# Fitting a nanobody to a mixed surface on BioD

How can one binder satisfy a surface where oily side chains lie among both positive and negative charges? This site on the ATP-dependent dethiobiotin synthetase BioD from Alphaproteobacteria combines such helical surfaces with a polar, proline-containing loop. Covering nonpolar groups is generally favorable, but stripping water from a polar group is costly unless it finds a new partner.

Target sequence: MSEDSFKERVEKGWLVAERVFGERPPEGQENGLLSDMVMATAYADIWSRPGLGLRDRSLITCIVLAVQEHEKELRVHLRGLANQGVSRLEAEKMMMHISIYIGWPKALEARRIMTEVFDELKIS

Starting nanobody (VHH) sequence: QLQLVESGGGLVQAGGSMRLSCAASGTVINLDLGWHRQAPGKQRELVAKIFLGSRTLDDSVKGRFTISRDNTKNTVYLQMNSLKVEDTAVYYCAAEWPTGPGYEYWGQGTQVTVSS

Predicted structure:
Amino acid sequence: MSEDSFKERVEKGWLVAERVFGERPPEGQENGLLSDMVMATAYADIWSRPGLGLRDRSLITCIVLAVQEHEKELRVHLRGLANQGVSRLEAEKMMMHISIYIGWPKALEARRIMTEVFDELKIS
Amino acid sequence: QLQLVESGGGLVQAGGSMRLSCAASGTVINLDLGWHRQAPGKQRELVAKIFLGSRTLDDSVKGRFTISRDNTKNTVYLQMNSLKVEDTAVYYCAAEWPTGPGYEYWGQGTQVTVSS
């Protein structure tokens, strides 16, 4: 068959996610189909598409997560942003830029989270 | 497979201090790392978690326990101060890939016994 099997899409998703984040999880105790569906759909089907690079996709993703105040996911994707080569200065300018659109409280909180992540990653 | 190995447990007098270590067989920077404990006859409960600059501690240990990690050594630490008899439990190192995938990893546990 010429169609990707679901397992092949899951593996493609992990390869794409690895490019975004710089690594993939080692093998462990799996907890089910939902994780595989995220790999197959978000990463294999969407993040992989031509025309918008991984760096730009990571910037967009971080902005959306900051607006929605999804702290854990924002920390994950700020790690991805750093892996895409975005500097602390660039990330700070991003937080400053979005403040006039999303409001100061959300922007300041997103900047605090970014500072914590970049400190942990030792990015100056 | 990622393996987690705890060390540093043992017997300590109430009011004393102890440091638990958990060595991972691979890179831990993207993992949600933590410590859980299980006292006899009780359910396993979260003690502390650390993920990319975020730290969460159970209310019963705030001010007494500190969680930290050394990403270059793939190791997470639990510093336990002002120990109480009710801190007696088996302490488990745990890790979770924090987004999407459902992989979780557990150590074998280390016994901590606090005597009065």

All structures and binding effects here are a prediction model's estimates, not measurements. Numbering is sequential along each chain and follows no antibody scheme.

Initially, the nanobody's first binding loop, CDR1, lies by target E23 and R79. CDR2 meets the target helix bearing K72, R75 and V76, while CDR3 follows the target loop from E23 to N31. Each variant is made from, and compared with, the best design so far, called the reference.

## F51K and G102N

With F51K in CDR2 and G102N in CDR3, predicted binding is greatly reduced. Binder F51 normally rests against target K72, R75 and V76, and G102 makes a backbone-to-backbone hydrogen bond with target N31. The variant has no reliable pose. Lysine may be repelled by the basic helix, or asparagine may distort the loop, but their effects cannot be separated.

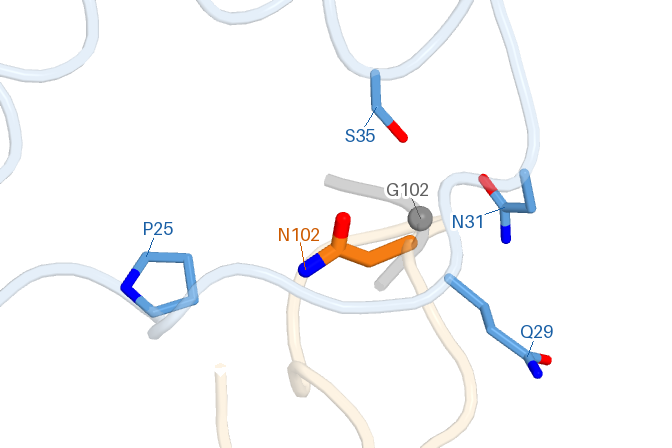
G102N, overlaid on the reference pose near target P25, Q29, N31 and S35, with the old side chain gray, the new one orange and target residues blue. Throughout, dashed lines are the polar contacts of just the one model drawn; a bond that most other predictions lack is treated as absent in the text.

## S54P and Y105F

Combining S54P in CDR2 with Y105F in CDR3 makes the modelled interaction much weaker. In the reference, S54 touches target R75, while Y105 lies against target P26 and G28 and hydrogen-bonds to the P26 backbone. Proline restricts the backbone and phenylalanine lacks a hydroxyl. Either could matter, and the new contacts are uncertain.

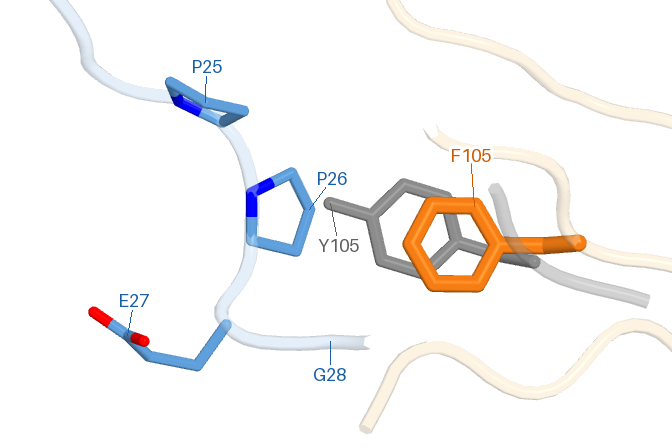
Y105F beside target P25, P26, E27 and G28.

## F51S and G100A

The variant carrying F51S and the CDR3 replacement G100A scores far below the reference. Serine removes the ring that covers target K72, R75 and V76, whereas alanine replaces a glycine with no consistent partner. Losing the ring is a plausible cause, although neither change is isolated and no dependable complex emerges.

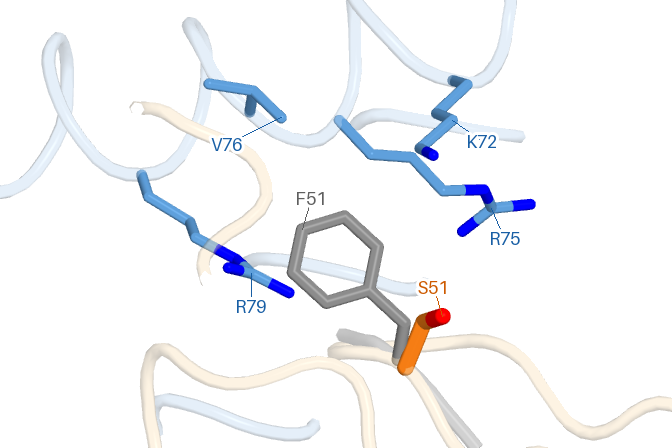
F51S with target K72, R75, V76 and R79.

## F51W

On its own, F51W has a strongly negative predicted effect. Tryptophan preserves aromatic character, yet the binder can no longer be placed with confidence. The space beside target K72, R75 and V76 may suit phenylalanine's shape too closely to accept a larger ring system.

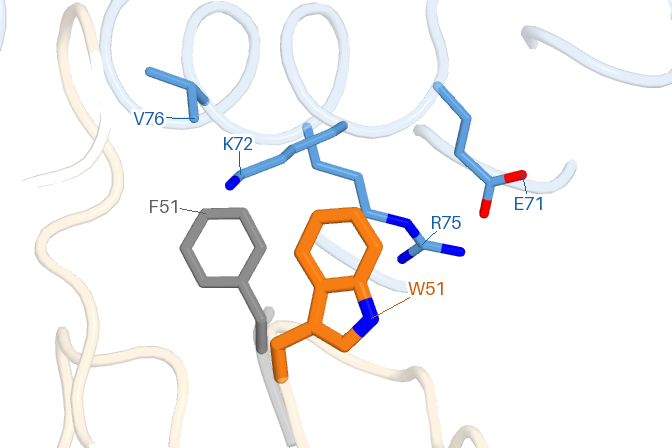
F51W with target E71, K72, R75 and V76.

## G53R

The CDR2 variant G53R is predicted to bind far more weakly. Binder G53 only grazes target R75, E116 and E120. Arginine could in principle pair with the glutamates, but no trustworthy pose shows this, and the contacts leave the loss unexplained.

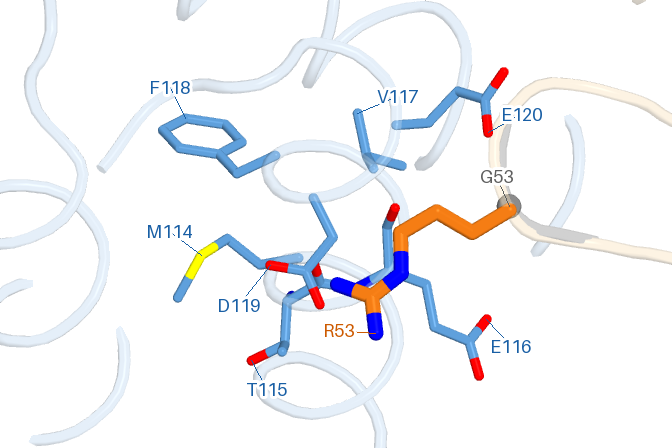
G53R, overlaid on the reference pose beside target residues M114 through E120.

## G100S and Y105L

Together in CDR3, G100S and Y105L reduce predicted binding. Binder G100 has no stable contact to lose, but leucine removes both the ring and the hydroxyl that Y105 presents to target P26. That loss may contribute, though the variant's placement is unresolved and serine could share responsibility.

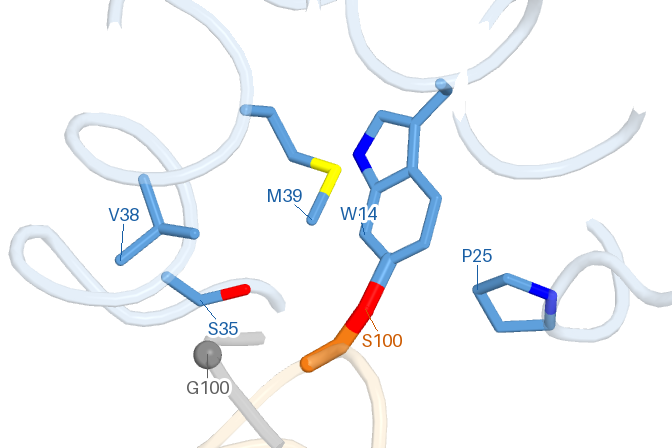
G100S near target W14, P25, S35, V38 and M39.

## G53Y

The modelled interaction gets much weaker with G53Y. A rigid aromatic group replaces the glycine that skirts target R75, E116 and E120. It may be hard to accommodate, but without a reliable pose this remains conjecture.

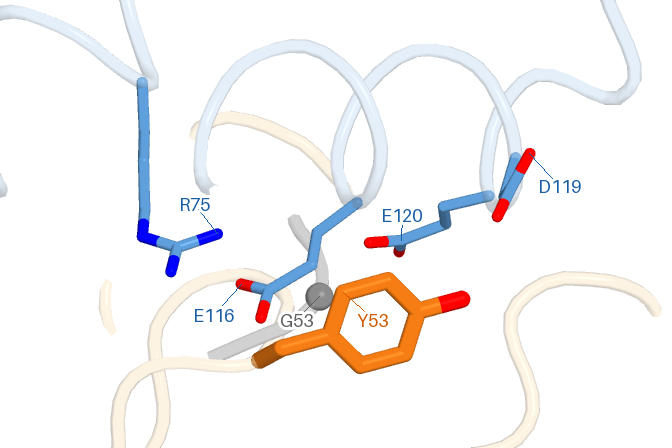
G53Y near target R75, E116, D119 and E120.

## S54K

Predicted binding is improved by S54K in CDR2. Lysine keeps serine's contact with target R75 and adds a salt bridge to target E71, suggesting that its length brings a positive charge within reach of the acid. Elsewhere, binder K49 is no longer close to the like-charged target K72, although binder I29 loses contact with target L121 and binder T99 loses its hydrogen bond to target E73. S54K is carried forward in the new reference.

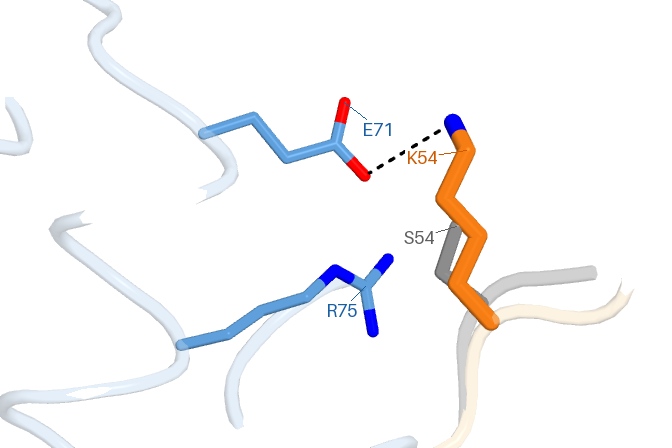
S54K with target E71 and R75.

## G100P

Adding G100P in CDR3 has a positive predicted effect. Where glycine has no lasting contact, proline nestles against target W14, S35 and M39, and neighboring binder P101 gains a backbone hydrogen bond with S35. The ring probably supplies useful nonpolar surface and may also steady the loop. The reference now contains S54K and G100P.

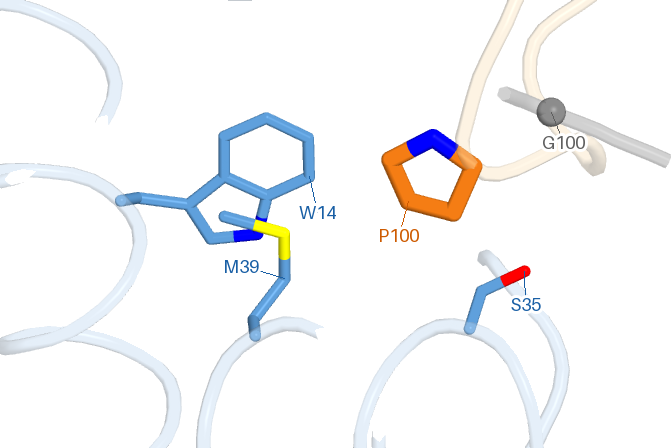
G100P with target W14, S35 and M39, the previous binder overlaid on the new pose.

## Y105N

Y105N scores far below this reference. Tyrosine both touches target P26 and hydrogen-bonds to its backbone, whereas asparagine finds no steady partner. Other CDR3 contacts also disappear, including those of binder P98 with target K72 and V76. A short polar group apparently cannot substitute for tyrosine, which may help position the whole loop.

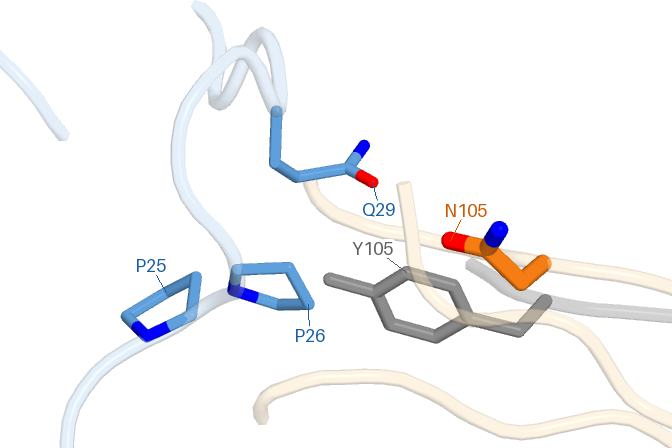
Y105N beside target P25, P26 and Q29.

## N30L and Y103R

With N30L in CDR1 and Y103R in CDR3, the nanobody is predicted to bind more tightly. Leucine gives up asparagine's side-chain hydrogen bonds to target E23 and R79 but keeps the backbone bond to E23, and it settles among target F21, E23, V76 and R79. Nonpolar contact may therefore be worthwhile even between charged residues.

Arginine at binder position 103 loses tyrosine's contact with target W14, stays against P25 and N31, and adds a hydrogen bond to N31. Elsewhere, a salt bridge from binder D32 to target K72 appears, while that from binder R69 to target E120 is lost. Neither replacement can take sole credit, and both join S54K and G100P in the reference.

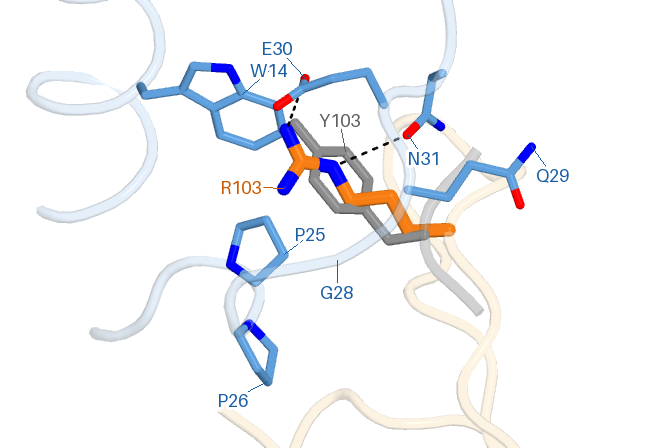
Y103R with target W14, P25, P26, G28, Q29, E30 and N31.

## L52K and R103S

Predicted binding falls sharply with L52K in CDR2 and R103S in CDR3. Binder L52 lies against target R75, R79 and V117 and makes a backbone hydrogen bond with R75. Lysine gains salt bridges to target E116 and E120, but loses that bond and brings its charge near R75. Serine keeps a hydrogen bond to target N31 while trading close contact with P25 and N31 for Q29. The pose also shifts, so the new salt bridges may come at the expense of overall fit.

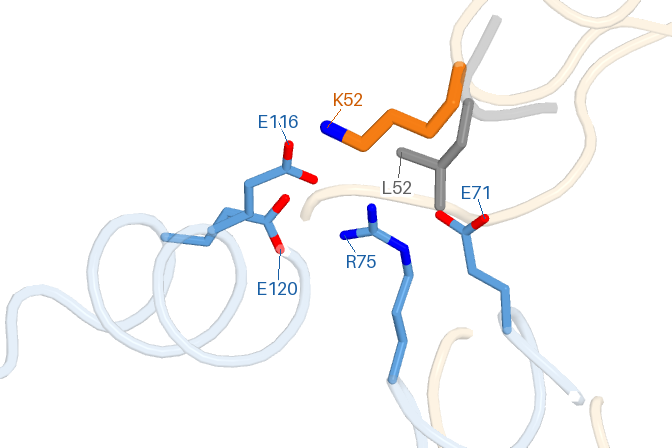
L52K with target E71, R75, E116 and E120, the previous binder overlaid on the new pose.

## L30P

L30P makes the modelled interaction far weaker. Proline retains none of leucine's contacts with target F21, E23, V76 and R79, and adjacent binder I29 also lets go of E23 and R79. Its constrained backbone and missing amide hydrogen probably disrupt the way CDR1 bonds to target E23.

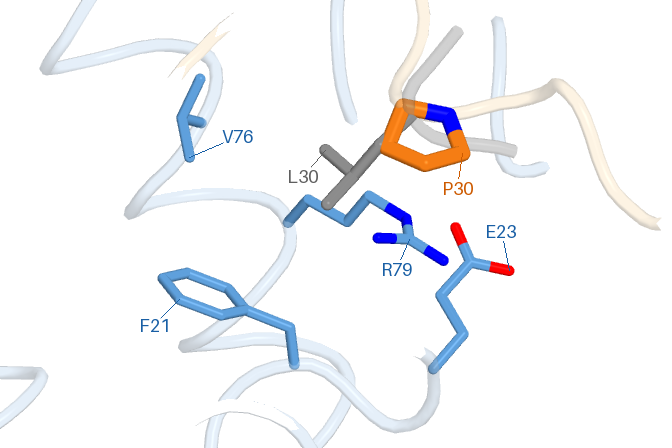
L30P with target F21, E23, V76 and R79.

## L52I and Y105F

The conservative pair L52I and Y105F scores below the reference. Isoleucine preserves the interactions with target R75 and V117 but no longer reaches R79. Phenylalanine still touches target P26 but cannot hydrogen-bond to its backbone. Either loss could account for the decline.

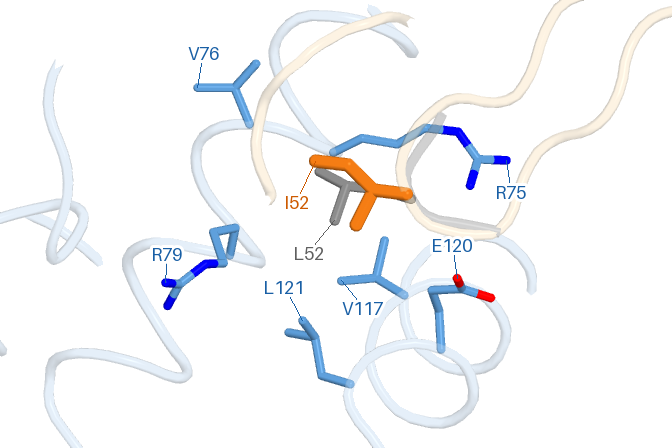
L52I among target R75, V76, R79, V117, E120 and L121.

## F51Y and Y105E

The predicted effect of F51Y with Y105E is strongly negative. Tyrosine at binder position 51 gains a hydrogen bond to the backbone of target K72 but loses contact with V76. Glutamate at binder position 105 leaves target P26 unengaged, as asparagine does. That resemblance implicates Y105E without clearing F51Y.

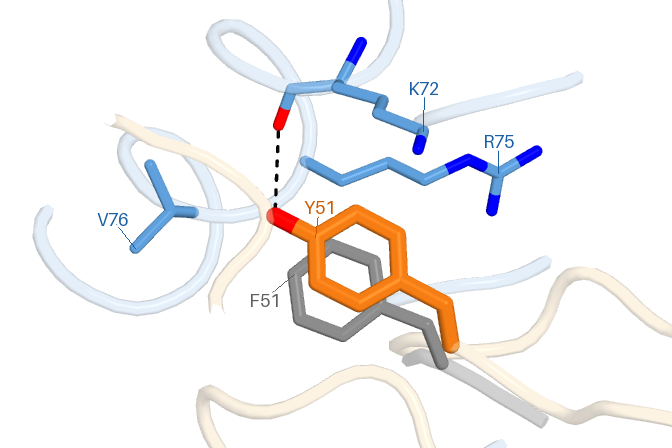
F51Y with target K72, R75 and V76.

## G53K

G53K leaves predicted binding essentially unchanged. In place of glycine's glancing contacts, lysine lies along target E116, D119 and E120 and forms a salt bridge with E120, while binder L52 loses contact with target R79. The costs of ordering and dehydrating lysine may cancel its gains. Glycine is evidently not essential, though the arginine and tyrosine variants come from a different reference and are not directly comparable. The reference keeps G53.

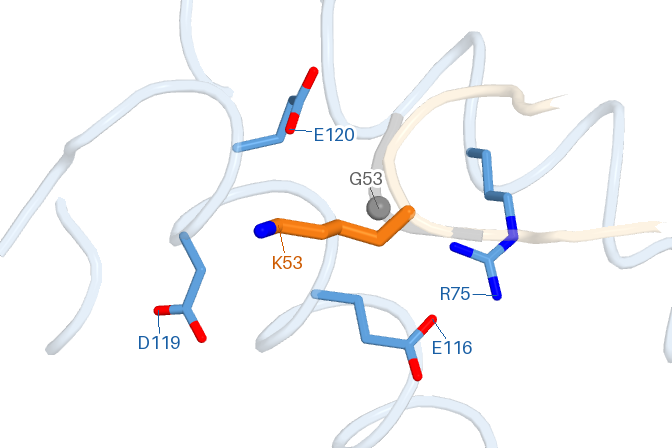
G53K near target R75, E116, D119 and E120.

## W97F

The CDR3 variant W97F is predicted to bind more weakly. Tryptophan spans target E23, R24, P25 and P26, whereas phenylalanine reaches only R24 and P25. The smaller ring seems to cover too little of this loop.

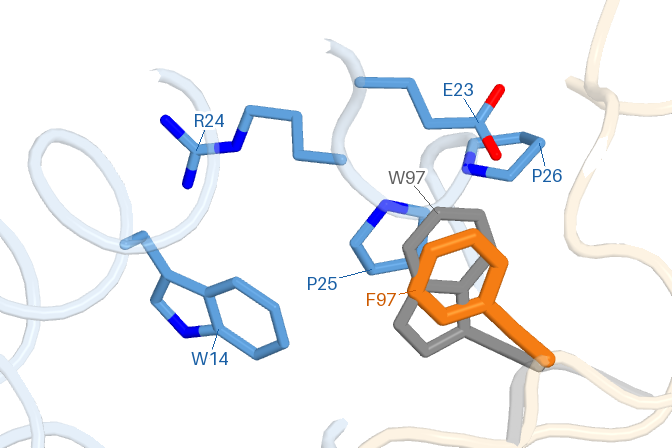
W97F with target W14, E23, R24, P25 and P26.

## L30T

Predicted binding is reduced by L30T in CDR1. Threonine keeps the backbone bond to target E23 and adds a side-chain hydrogen bond to it, but gives up target F21, V76 and R79. This supports the inference that nonpolar coverage is worth more here than an extra polar link.

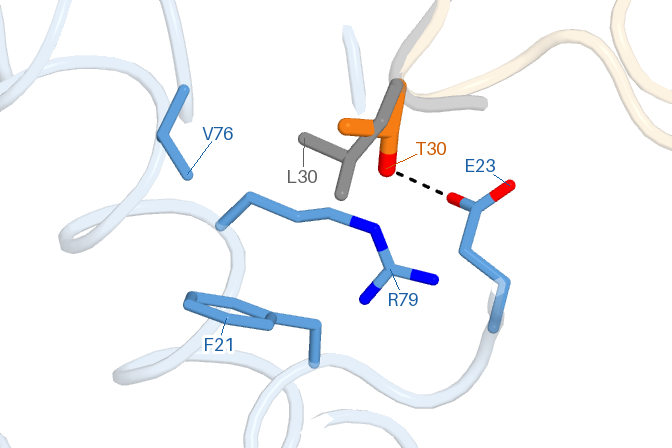
L30T with target F21, E23, V76 and R79.

## G53Q and W97K

Pairing G53Q with W97K gives a variant that scores far below the reference. Lysine removes the broad ring lying across target E23 through P26, and glutamine adds bulk near target R75, E116 and E120. The W97F result makes ring loss a reasonable suspect, but the pose is too uncertain to assign a cause.

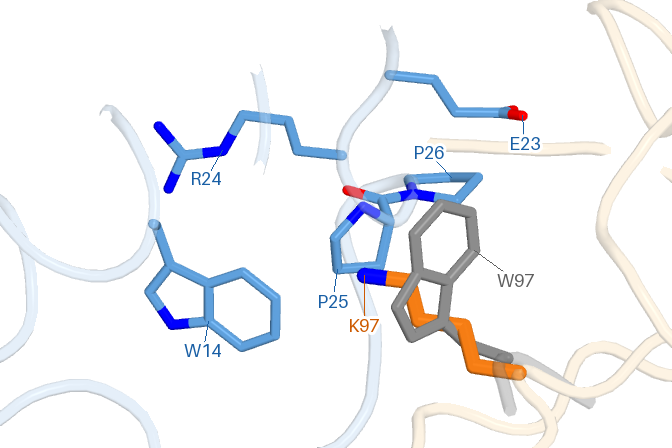
W97K, overlaid on the reference pose near target W14, E23, R24, P25 and P26.

## The design with N30L, S54K, G100P and Y103R

The best design of the series carries these four replacements. It scores far above the starting nanobody, and its interface is predicted with confidence.

Final sequence: QLQLVESGGGLVQAGGSMRLSCAASGTVILLDLGWHRQAPGKQRELVAKIFLGKRTLDDSVKGRFTISRDNTKNTVYLQMNSLKVEDTAVYYCAAEWPTPPGREYWGQGTQVTVSS

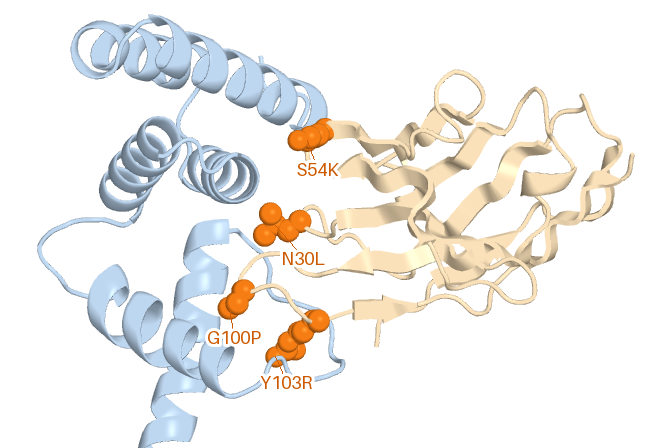
The whole final complex, with the target pale blue, the binder pale orange and the side chains that differ from the start as orange spheres.

## What this target wants from a binder

On the helical surfaces, the predictions favor well-fitted nonpolar side chains: binder L30 by target F21 and V76, binder F51 by target K72, R75 and V76, binder L52 by target R75, R79 and V117, and binder P100 by target W14 and M39. Along the target loop, they favor a broad aromatic at binder position 97 and a tyrosine at 105, whose ring and hydroxyl both engage target P26.

Positive charge is favored selectively. Binder K54 pairs with target E71, and binder R103 hydrogen-bonds to target N31, although its benefit is seen only together with L30. A salt bridge from binder position 53 brings no predicted gain.

The predictions argue against proline or threonine at binder position 30, tryptophan at 51, arginine or tyrosine at 53, a smaller ring at 97 and a short polar group at 105. Paired replacements also cast doubt on small or charged residues at 51 and on lysine at 52. Overall, they favor adding polar interactions where the nonpolar fit and backbone hydrogen bonds are preserved.